# A nanobody against the RNase YbeY

The starting design is a nanobody (VHH) of 126 residues that lies across the strands and neighbouring helices of its target, the rRNA maturation RNase YbeY from the Parcubacteria group. All structures and outcomes here are a model's predictions, plausible but not verified by measurement.

Target sequence: MSVGRRQAAKKNEQRTRKFEKLAQEILRMRGRRRTHVHVFLVGNQMLRDMKRKFLKKDARVVDVLAFEEPKNFPHPEEKEKCIGELYLNAAVVRKEPQHAVSLFIHGLLHLLGYRHGRPGDARVMTRQEGRLARTVFASRRMRPVIRAITER

Starting design: QVQLVESGGGLVQAGGSLRLSCAVSGRTSRADAPGWFRQAPGKEREFVATIRWFNDSTLYADSVKGRFTISRDTAKNMVFLQMNSLKIEDTALYYCAVNQYFDDDSLYHPDGYLYWGQGTQVTVSS

The two are predicted to dock like this:
Amino acid sequence: MSVGRRQAAKKNEQRTRKFEKLAQEILRMRGRRRTHVHVFLVGNQMLRDMKRKFLKKDARVVDVLAFEEPKNFPHPEEKEKCIGELYLNAAVVRKEPQHAVSLFIHGLLHLLGYRHGRPGDARVMTRQEGRLARTVFASRRMRPVIRAITER
Amino acid sequence: QVQLVESGGGLVQAGGSLRLSCAVSGRTSRADAPGWFRQAPGKEREFVATIRWFNDSTLYADSVKGRFTISRDTAKNMVFLQMNSLKIEDTALYYCAVNQYFDDDSLYHPDGYLYWGQGTQVTVSS
Repeated sequence: MSVGRRQAAKKNEQRTRKFEKLAQEILRMRGRRRTHVHVFLVGNQMLRDMKRKFLKKDARVVDVLAFEEPKNFPHPEEKEKCIGELYLNAAVVRKEPQHAVSLFIHGLLHLLGYRHGRPGDARVMTRQEGRLARTVFASRRMRPVIRAITER
Repeated sequence: QVQLVESGGGLVQAGGSLRLSCAVSGRTSRADAPGWFRQAPGKEREFVATIRWFNDSTLYADSVKGRFTISRDTAKNMVFLQMNSLKIEDTALYYCAVNQYFDDDSLYHPDGYLYWGQGTQVTVSS
């Protein structure tokens, strides 16, 4: 039994809540005030296994995965609509938290409907990613949330 | 943020069977590994079984292999523990728990689980 194991789990839970707060602010900025996203921090092996299971591709290290919420089944006990889930690499969040914010923005854009499936989609995604990242990092409202994610 | 409610405990004769249920609700994820732990009087909480939500892979304590089966109903967010060939030594308070981070050996240890139910008593009599 390891005390370090429990501490890491608690810290990942705290970081998860900070990312969800950042998601809420970004969603508000984009006019999606009655929506939310669930964020989870998981390890490398878990992300590889999820990619293989759900994306039907050979595993490589994956730092972010996004899953849309099914549209057919509302949750009546929730006052806000969950638009999906983001799974972030816990090691990247710990070691490179500013890069983790960039990965998070990428995943969130995916949940907001941006895709890589057509020849032009990658360019649109890249421009929207850059635009959103500049807005998020310049925002006086979001800076304290980003600081809470990126400081120890 | 995750709520767990166990049911199905009770008194049963040795050699008998019992099925425990756990309703899982709240902020759940595809990375969840719900599981069962038990605690006999005077002993520490010990691992019984766990199931990985996304692929149904299972792990069991050696003391219950072949007798206990963990399973789930994805549509209802339910986890079950079918306990067969029960022994007096299986008498314990059984807890449902959820691990949401499992790239290490945390599945066997209570410290890898941040969310716990209140427990359901299983008593095996001769």

Numbering is sequential along each chain and follows no antibody scheme. Target residues are labelled as such, and all others are the binder's.

CDR1 covers the strands around target Phe40 and Tyr87, with salt bridges from Arg27 to target Glu20 and from Arg30 to target Glu85. CDR2 meets the helix that carries target Met46 and Lys53. CDR3 reaches that helix too, and also runs along the target's N-terminal helix, where Asp111 pairs with target Arg6.

## The two helices

The first mutant has leucine in place of Phe54, a CDR2 residue resting on target Met46, Asp49, Lys53 and Phe54. Computed binding goes up, and the mutant becomes the parent, the best design so far and the base for further edits. Leu54 trades target Met46 for target Met50, keeps the other contacts and adds a backbone hydrogen bond to target Lys53. A smaller hydrophobic side chain may let the loop settle closer to the helix.

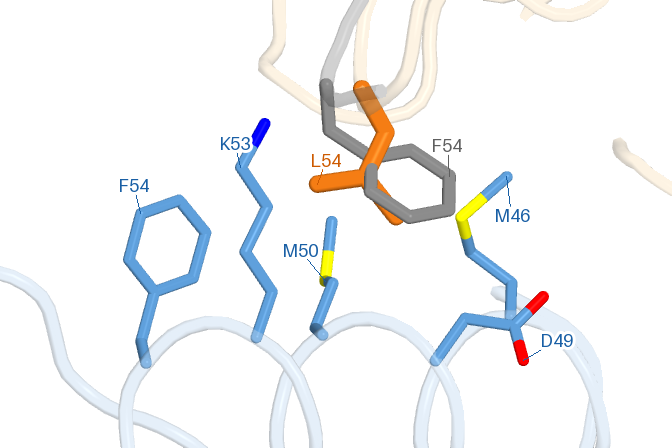
Leucine (orange) in place of Phe54 (gray), with target Met46, Asp49, Met50, Lys53 and Phe54 (blue). Each close-up shows one of several predicted models, with close polar atoms joined by dashes; some don't hold up in repeat predictions, and the text doesn't count them.

Two CDR3 edits come together: tyrosine in place of Phe102, which touches target Met46, and aspartate in place of Ser106, which touches target Arg5. This mutant is expected to be a stronger binder, and both edits are carried forward. Tyr102 stays on the methionine, while Asp106 adds a salt bridge to the arginine. The charge pair is a plausible cause, though neither edit is tested alone.

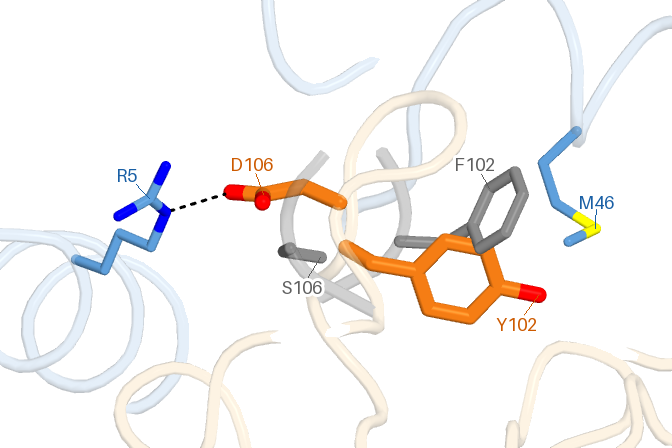
Tyrosine in place of Phe102 and aspartate in place of Ser106, with target Arg5 and Met46.

## The strands and their flanking helices

The next mutant carries valine in place of Arg27 and aspartate in place of Tyr115. Besides pairing with target Glu20, Arg27 lies on target His38 and Phe40 and hydrogen-bonds to the backbone of target Val39. Tyr115 hydrogen-bonds to target Glu13. Computed binding goes down sharply, and the parent stays. Val27 reaches only target His38, and Asp115 has no lasting partner. Valine lacks arginine's length and charge, and aspartate may be repelled by target Glu13, so either edit could be responsible.

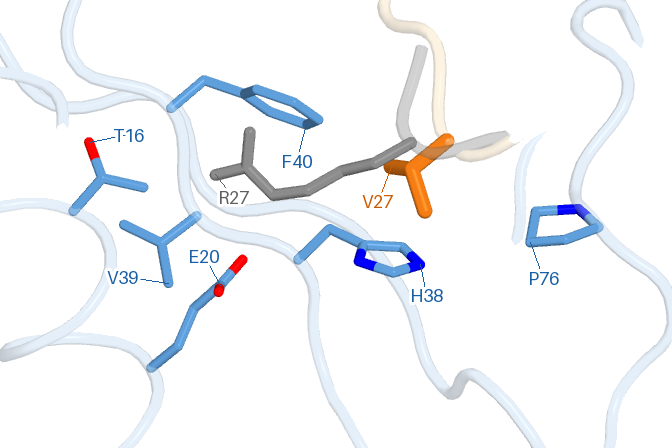
Valine in place of Arg27, with target Glu20, His38, Val39 and Phe40.

Aspartate in place of Arg27, the partner of target Glu20, is combined with tyrosine in place of Leu54, which sits against target Asp49, Met50, Lys53 and Phe54. The result is expected to be a far weaker binder and is dropped. The model cannot place it reliably, so its contacts are unknown. An acid facing target Glu20 would probably be repelled, and tyrosine brings a bulky ring back to position 54.

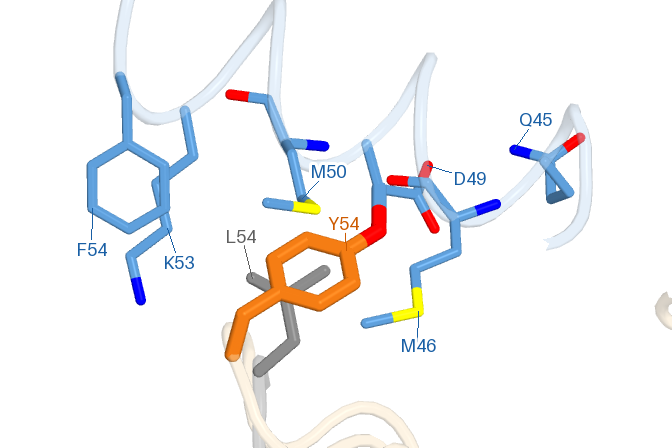
Tyrosine in place of Leu54, with target Met46, Asp49, Met50, Lys53 and Phe54.

## CDR3 and neighbouring CDR1

Histidine in place of Asp103 comes with valine in place of Tyr113. Asp103 only grazes target Gly43, and Tyr113 has no regular contact with the target. There is a large drop in computed binding, and neither edit is kept. No dependable bound arrangement emerges, and the parent's contacts do not explain the loss. One or both residues may help shape CDR3.

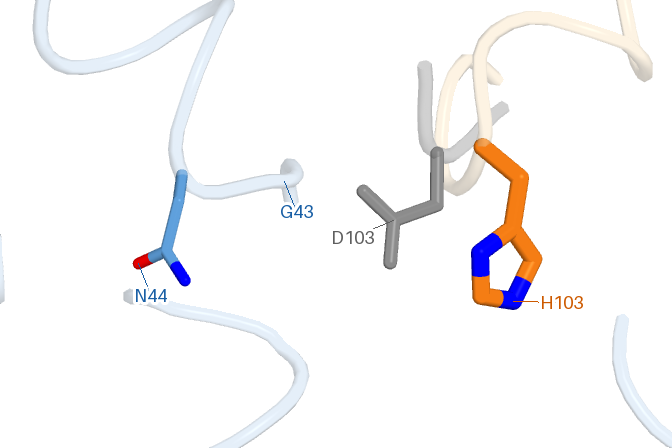
Histidine in place of Asp103, with target Gly43 and Asn44.

Tyrosine in place of Leu114 changes a side chain that lies against target Ala9, Lys10 and Glu13. Computed binding goes down, so leucine stays. Of those contacts, Tyr114 retains only target Glu13. Its long, flat ring probably fits this part of the helix less well than a compact, branched side chain.

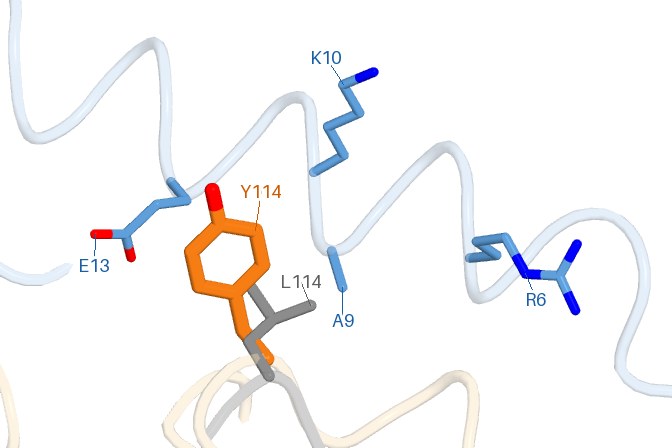
Tyrosine in place of Leu114, with target Arg6, Ala9, Lys10 and Glu13.

Another mutant has leucine in place of Ser29, which touches target Phe40, and histidine in place of Tyr101, which in this parent rests on target Asn12 and Glu13. It is expected to be a much weaker binder and is set aside. Its position on the target is uncertain. Leucine might crowd the strands, or histidine might cover the helix less well, but the effects cannot be separated.

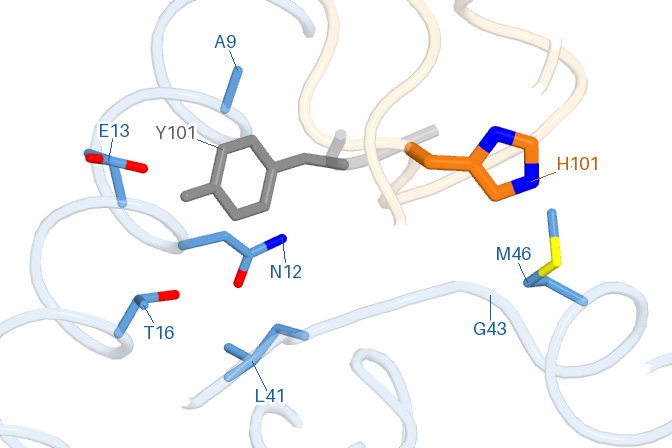
Histidine in place of Tyr101, with nearby target residues including Asn12, Glu13 and Thr16.

With tyrosine in place of His109, which leans on target Arg5, computed binding is about the same, and the parent keeps histidine. Tyr109 leans on the same arginine, suggesting that either ring offers it an adequate surface.

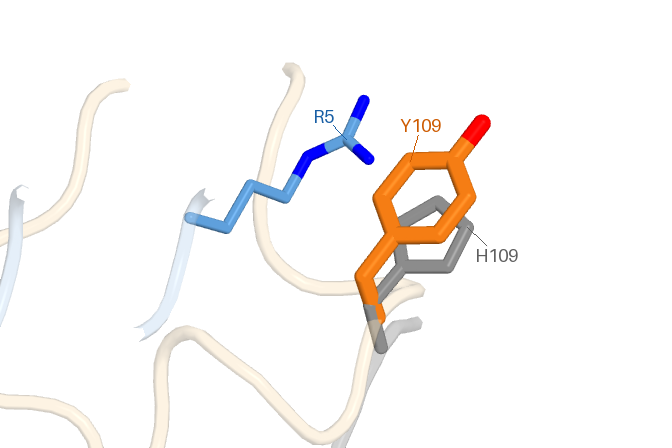
Tyrosine in place of His109, with target Arg5.

## Where the loops meet the strands and the target's Met46 helix

Valine in place of Ala33 enlarges a CDR1 residue that makes no consistent contact with the target. Computed binding goes up, and this mutant becomes the parent. Val33 just brushes target Met46, which hardly explains the gain. The branched side chain may fill space at the base of the loop and steady it.

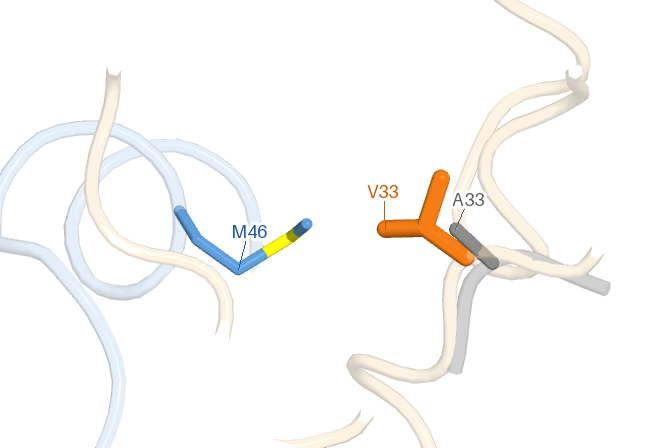
Valine in place of Ala33, with target Met46.

Arginine in place of Ser29 is paired with methionine in place of Asp104. Ser29 now sits on target Phe40 and Tyr87, while Asp104 skims the target from Gly43 to Met46. Computed binding goes far down, and both edits are discarded. The model finds no trustworthy placement for this mutant. Both larger residues tried at position 29 accompany heavy losses, which hints at limited room, but each comes with a second edit.

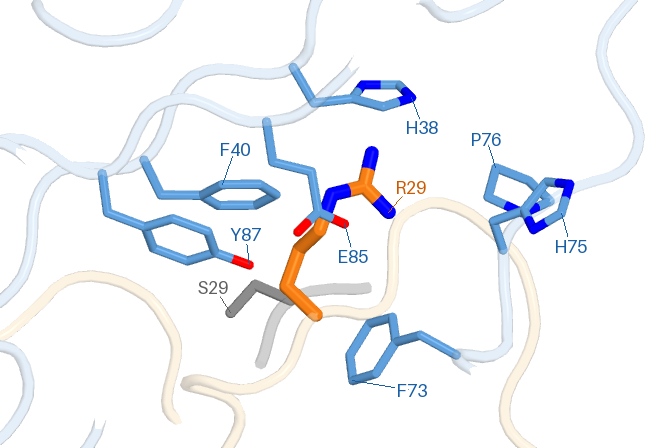
Arginine in place of Ser29, with target residues including His38, Phe40, Glu85 and Tyr87.

Next come methionine in place of Thr28, which lightly touches target Phe40 and Glu85, and leucine in place of Tyr115, the hydrogen-bond partner of target Glu13. A much weaker binder is expected, and the parent is unchanged. Neither new residue holds a contact with the target. Arg27 also shifts, leaving target Glu20, Val39 and Phe40 for salt bridges with target Glu69 and Glu85. The cost may lie in that rearrangement, in the missing tyrosine hydroxyl, or in both.

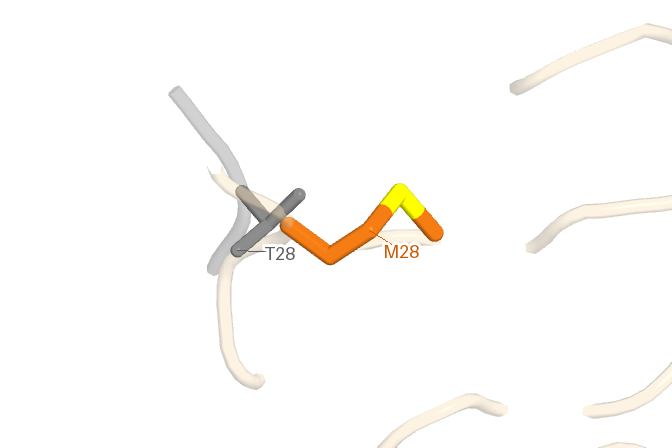
Methionine in place of Thr28, with no target residue near enough to draw.

Tyrosine in place of Leu107 alters a CDR3 position with no stable target contact. Computed binding hardly moves, and the edit is not kept. Tyr107 finds no partner either, which probably explains the tolerance. Asp111 loses its packing against target Arg6, at no evident cost.

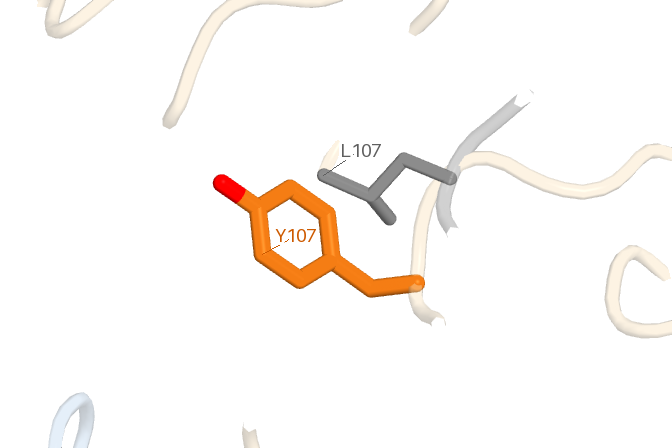
Tyrosine in place of Leu107, with no target residue within drawing range.

Methionine in place of Ala31 lengthens a CDR1 side chain that touches target Met46. Computed binding goes down steeply, so alanine stays. Met31 reaches target Val42, Met46, Met50 and Tyr87, and Arg27 and Tyr101 gain contacts too, but Leu54 loses its packing on target Lys53. The added contacts do not account for the result. Methionine may be too large for the space and wedge the surfaces out of their preferred fit.

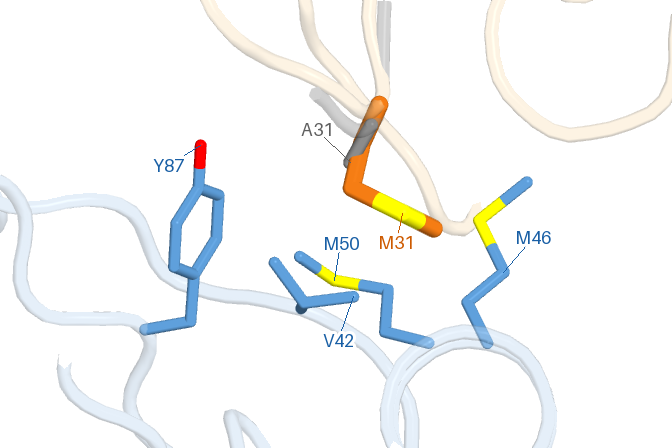
Methionine in place of Ala31, with target Val42, Met46, Met50 and Tyr87.

Serine in place of Leu54 changes the residue that now lies on target Met46, Asp49, Met50, Lys53 and Phe54. This mutant is expected to be a weaker binder, and leucine is retained. Ser54 makes only glancing contact with the helix. Its neighbours gain polar interactions, Trp53 and Asp56 with target Lys53 and Asn55 with target Asp49, while Arg30 loses target Met50 and Asp111 loses target Ser2. The new bonds apparently cannot replace the lost packing. Since leucine also outdoes phenylalanine, the site seems to suit a medium-sized hydrophobic residue.

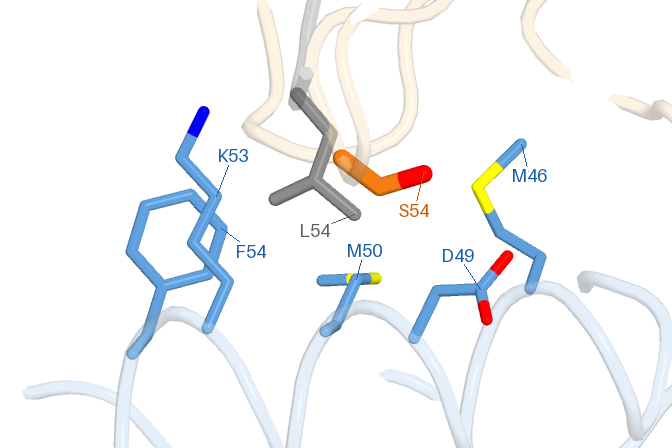
Serine in place of Leu54, with target Met46, Asp49, Met50, Lys53 and Phe54.

## CDR3 on the N-terminal helix

Tyrosine in place of His109, beside target Arg5, is tried again in the parent that carries Val33. Computed binding stays level, and histidine remains. The tyrosine once more preserves the arginine contact, so the two rings look interchangeable in both backgrounds.

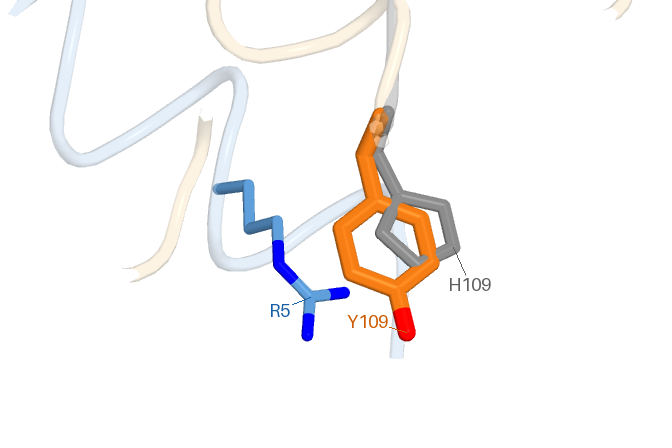
Tyrosine in place of His109, next to target Arg5.

Alanine in place of Gly112 adds a methyl group to a residue that grazes target Ala9. The mutant is expected to bind about as well as the parent and is not taken forward. Ala112 touches the same residue just as lightly, so the methyl group appears to fit without adding useful packing.

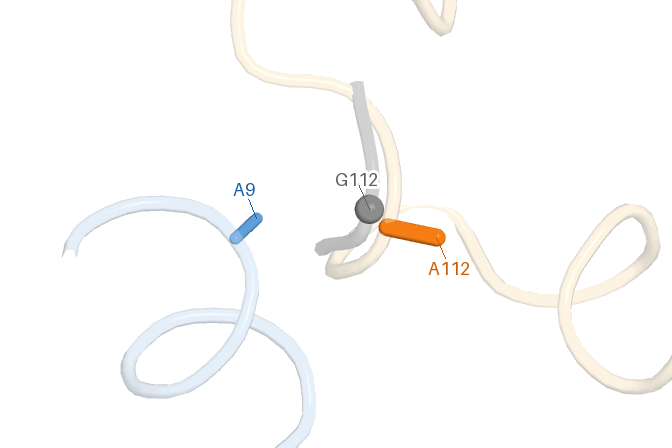
Alanine in place of Gly112, with target Ala9.

Lysine in place of Tyr101 replaces a ring that lies on target Asn12, Glu13 and Thr16. Computed binding goes down by a wide margin, and the parent stands. Lys101 turns to target Ala8 and Ala9, Tyr102 picks up target Phe40 and Val42, and Leu54 no longer rests against target Lys53. A flexible, charged chain probably cannot supply the ring's broad surface, and it forms no salt bridge with target Glu13 in return.

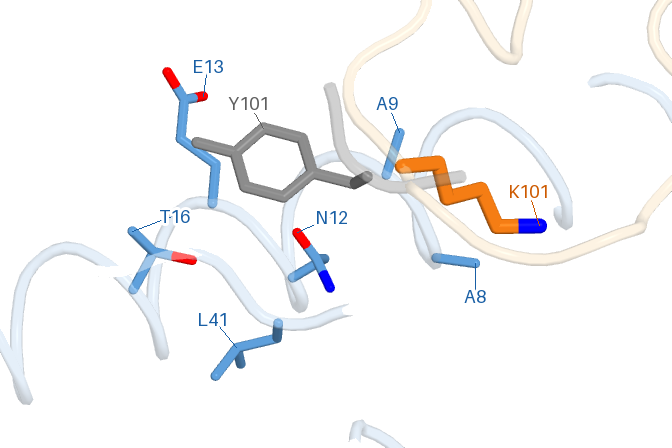
Lysine in place of Tyr101, with target Ala8, Ala9, Asn12, Glu13, Thr16 and Leu41.

## The whole interface

The best design has leucine in place of Phe54, tyrosine in place of Phe102, aspartate in place of Ser106 and valine in place of Ala33. It is expected to be a far stronger binder than the starting design, and its interface is predicted with moderate confidence.

Final design: QVQLVESGGGLVQAGGSLRLSCAVSGRTSRADVPGWFRQAPGKEREFVATIRWLNDSTLYADSVKGRFTISRDTAKNMVFLQMNSLKIEDTALYYCAVNQYYDDDDLYHPDGYLYWGQGTQVTVSS

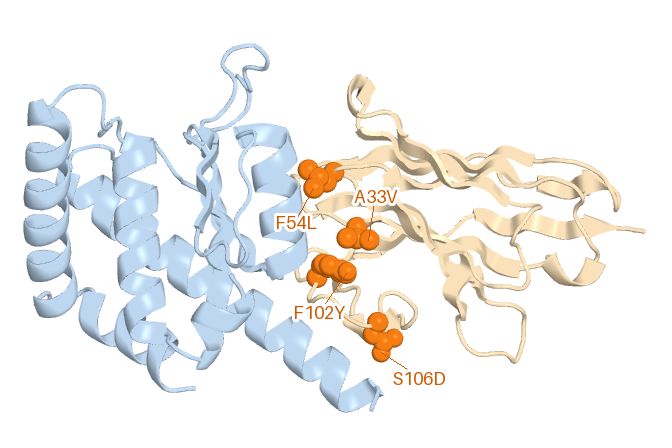
The final complex, with the target in pale blue, the binder in pale orange and the side chains that differ from the start as orange spheres.

On the strands, the predictions favor a CDR1 that mixes long, basic residues with small ones. Arg27 and Arg30 pair with target Glu20 and Glu85, although Arg27 is changed only alongside other edits and Arg30 is never varied. Position 31 does better small, as position 29 may, and position 33 prefers valine to alanine. Against the helix bearing target Met46, they favor a medium-sized hydrophobic side chain at position 54.

Along the N-terminal helix, they favor tyrosine at 101 and leucine at 114, and accept either histidine or tyrosine at 109. Paired edits also point, less firmly, to an acid at 106 facing target Arg5 and a hydrogen-bonding tyrosine at 115 facing target Glu13.

The predictions argue against bulk at 31, phenylalanine or serine at 54, lysine at 101, tyrosine at 114 and edits that displace Arg27. Asp103, Asp104 and Tyr113 deserve caution, since each is changed in a double mutant with far lower computed binding, and Asp103 pairs with target Arg94 in the final model. Overall, they favor side chains that fit the available space over those that simply touch more of the target.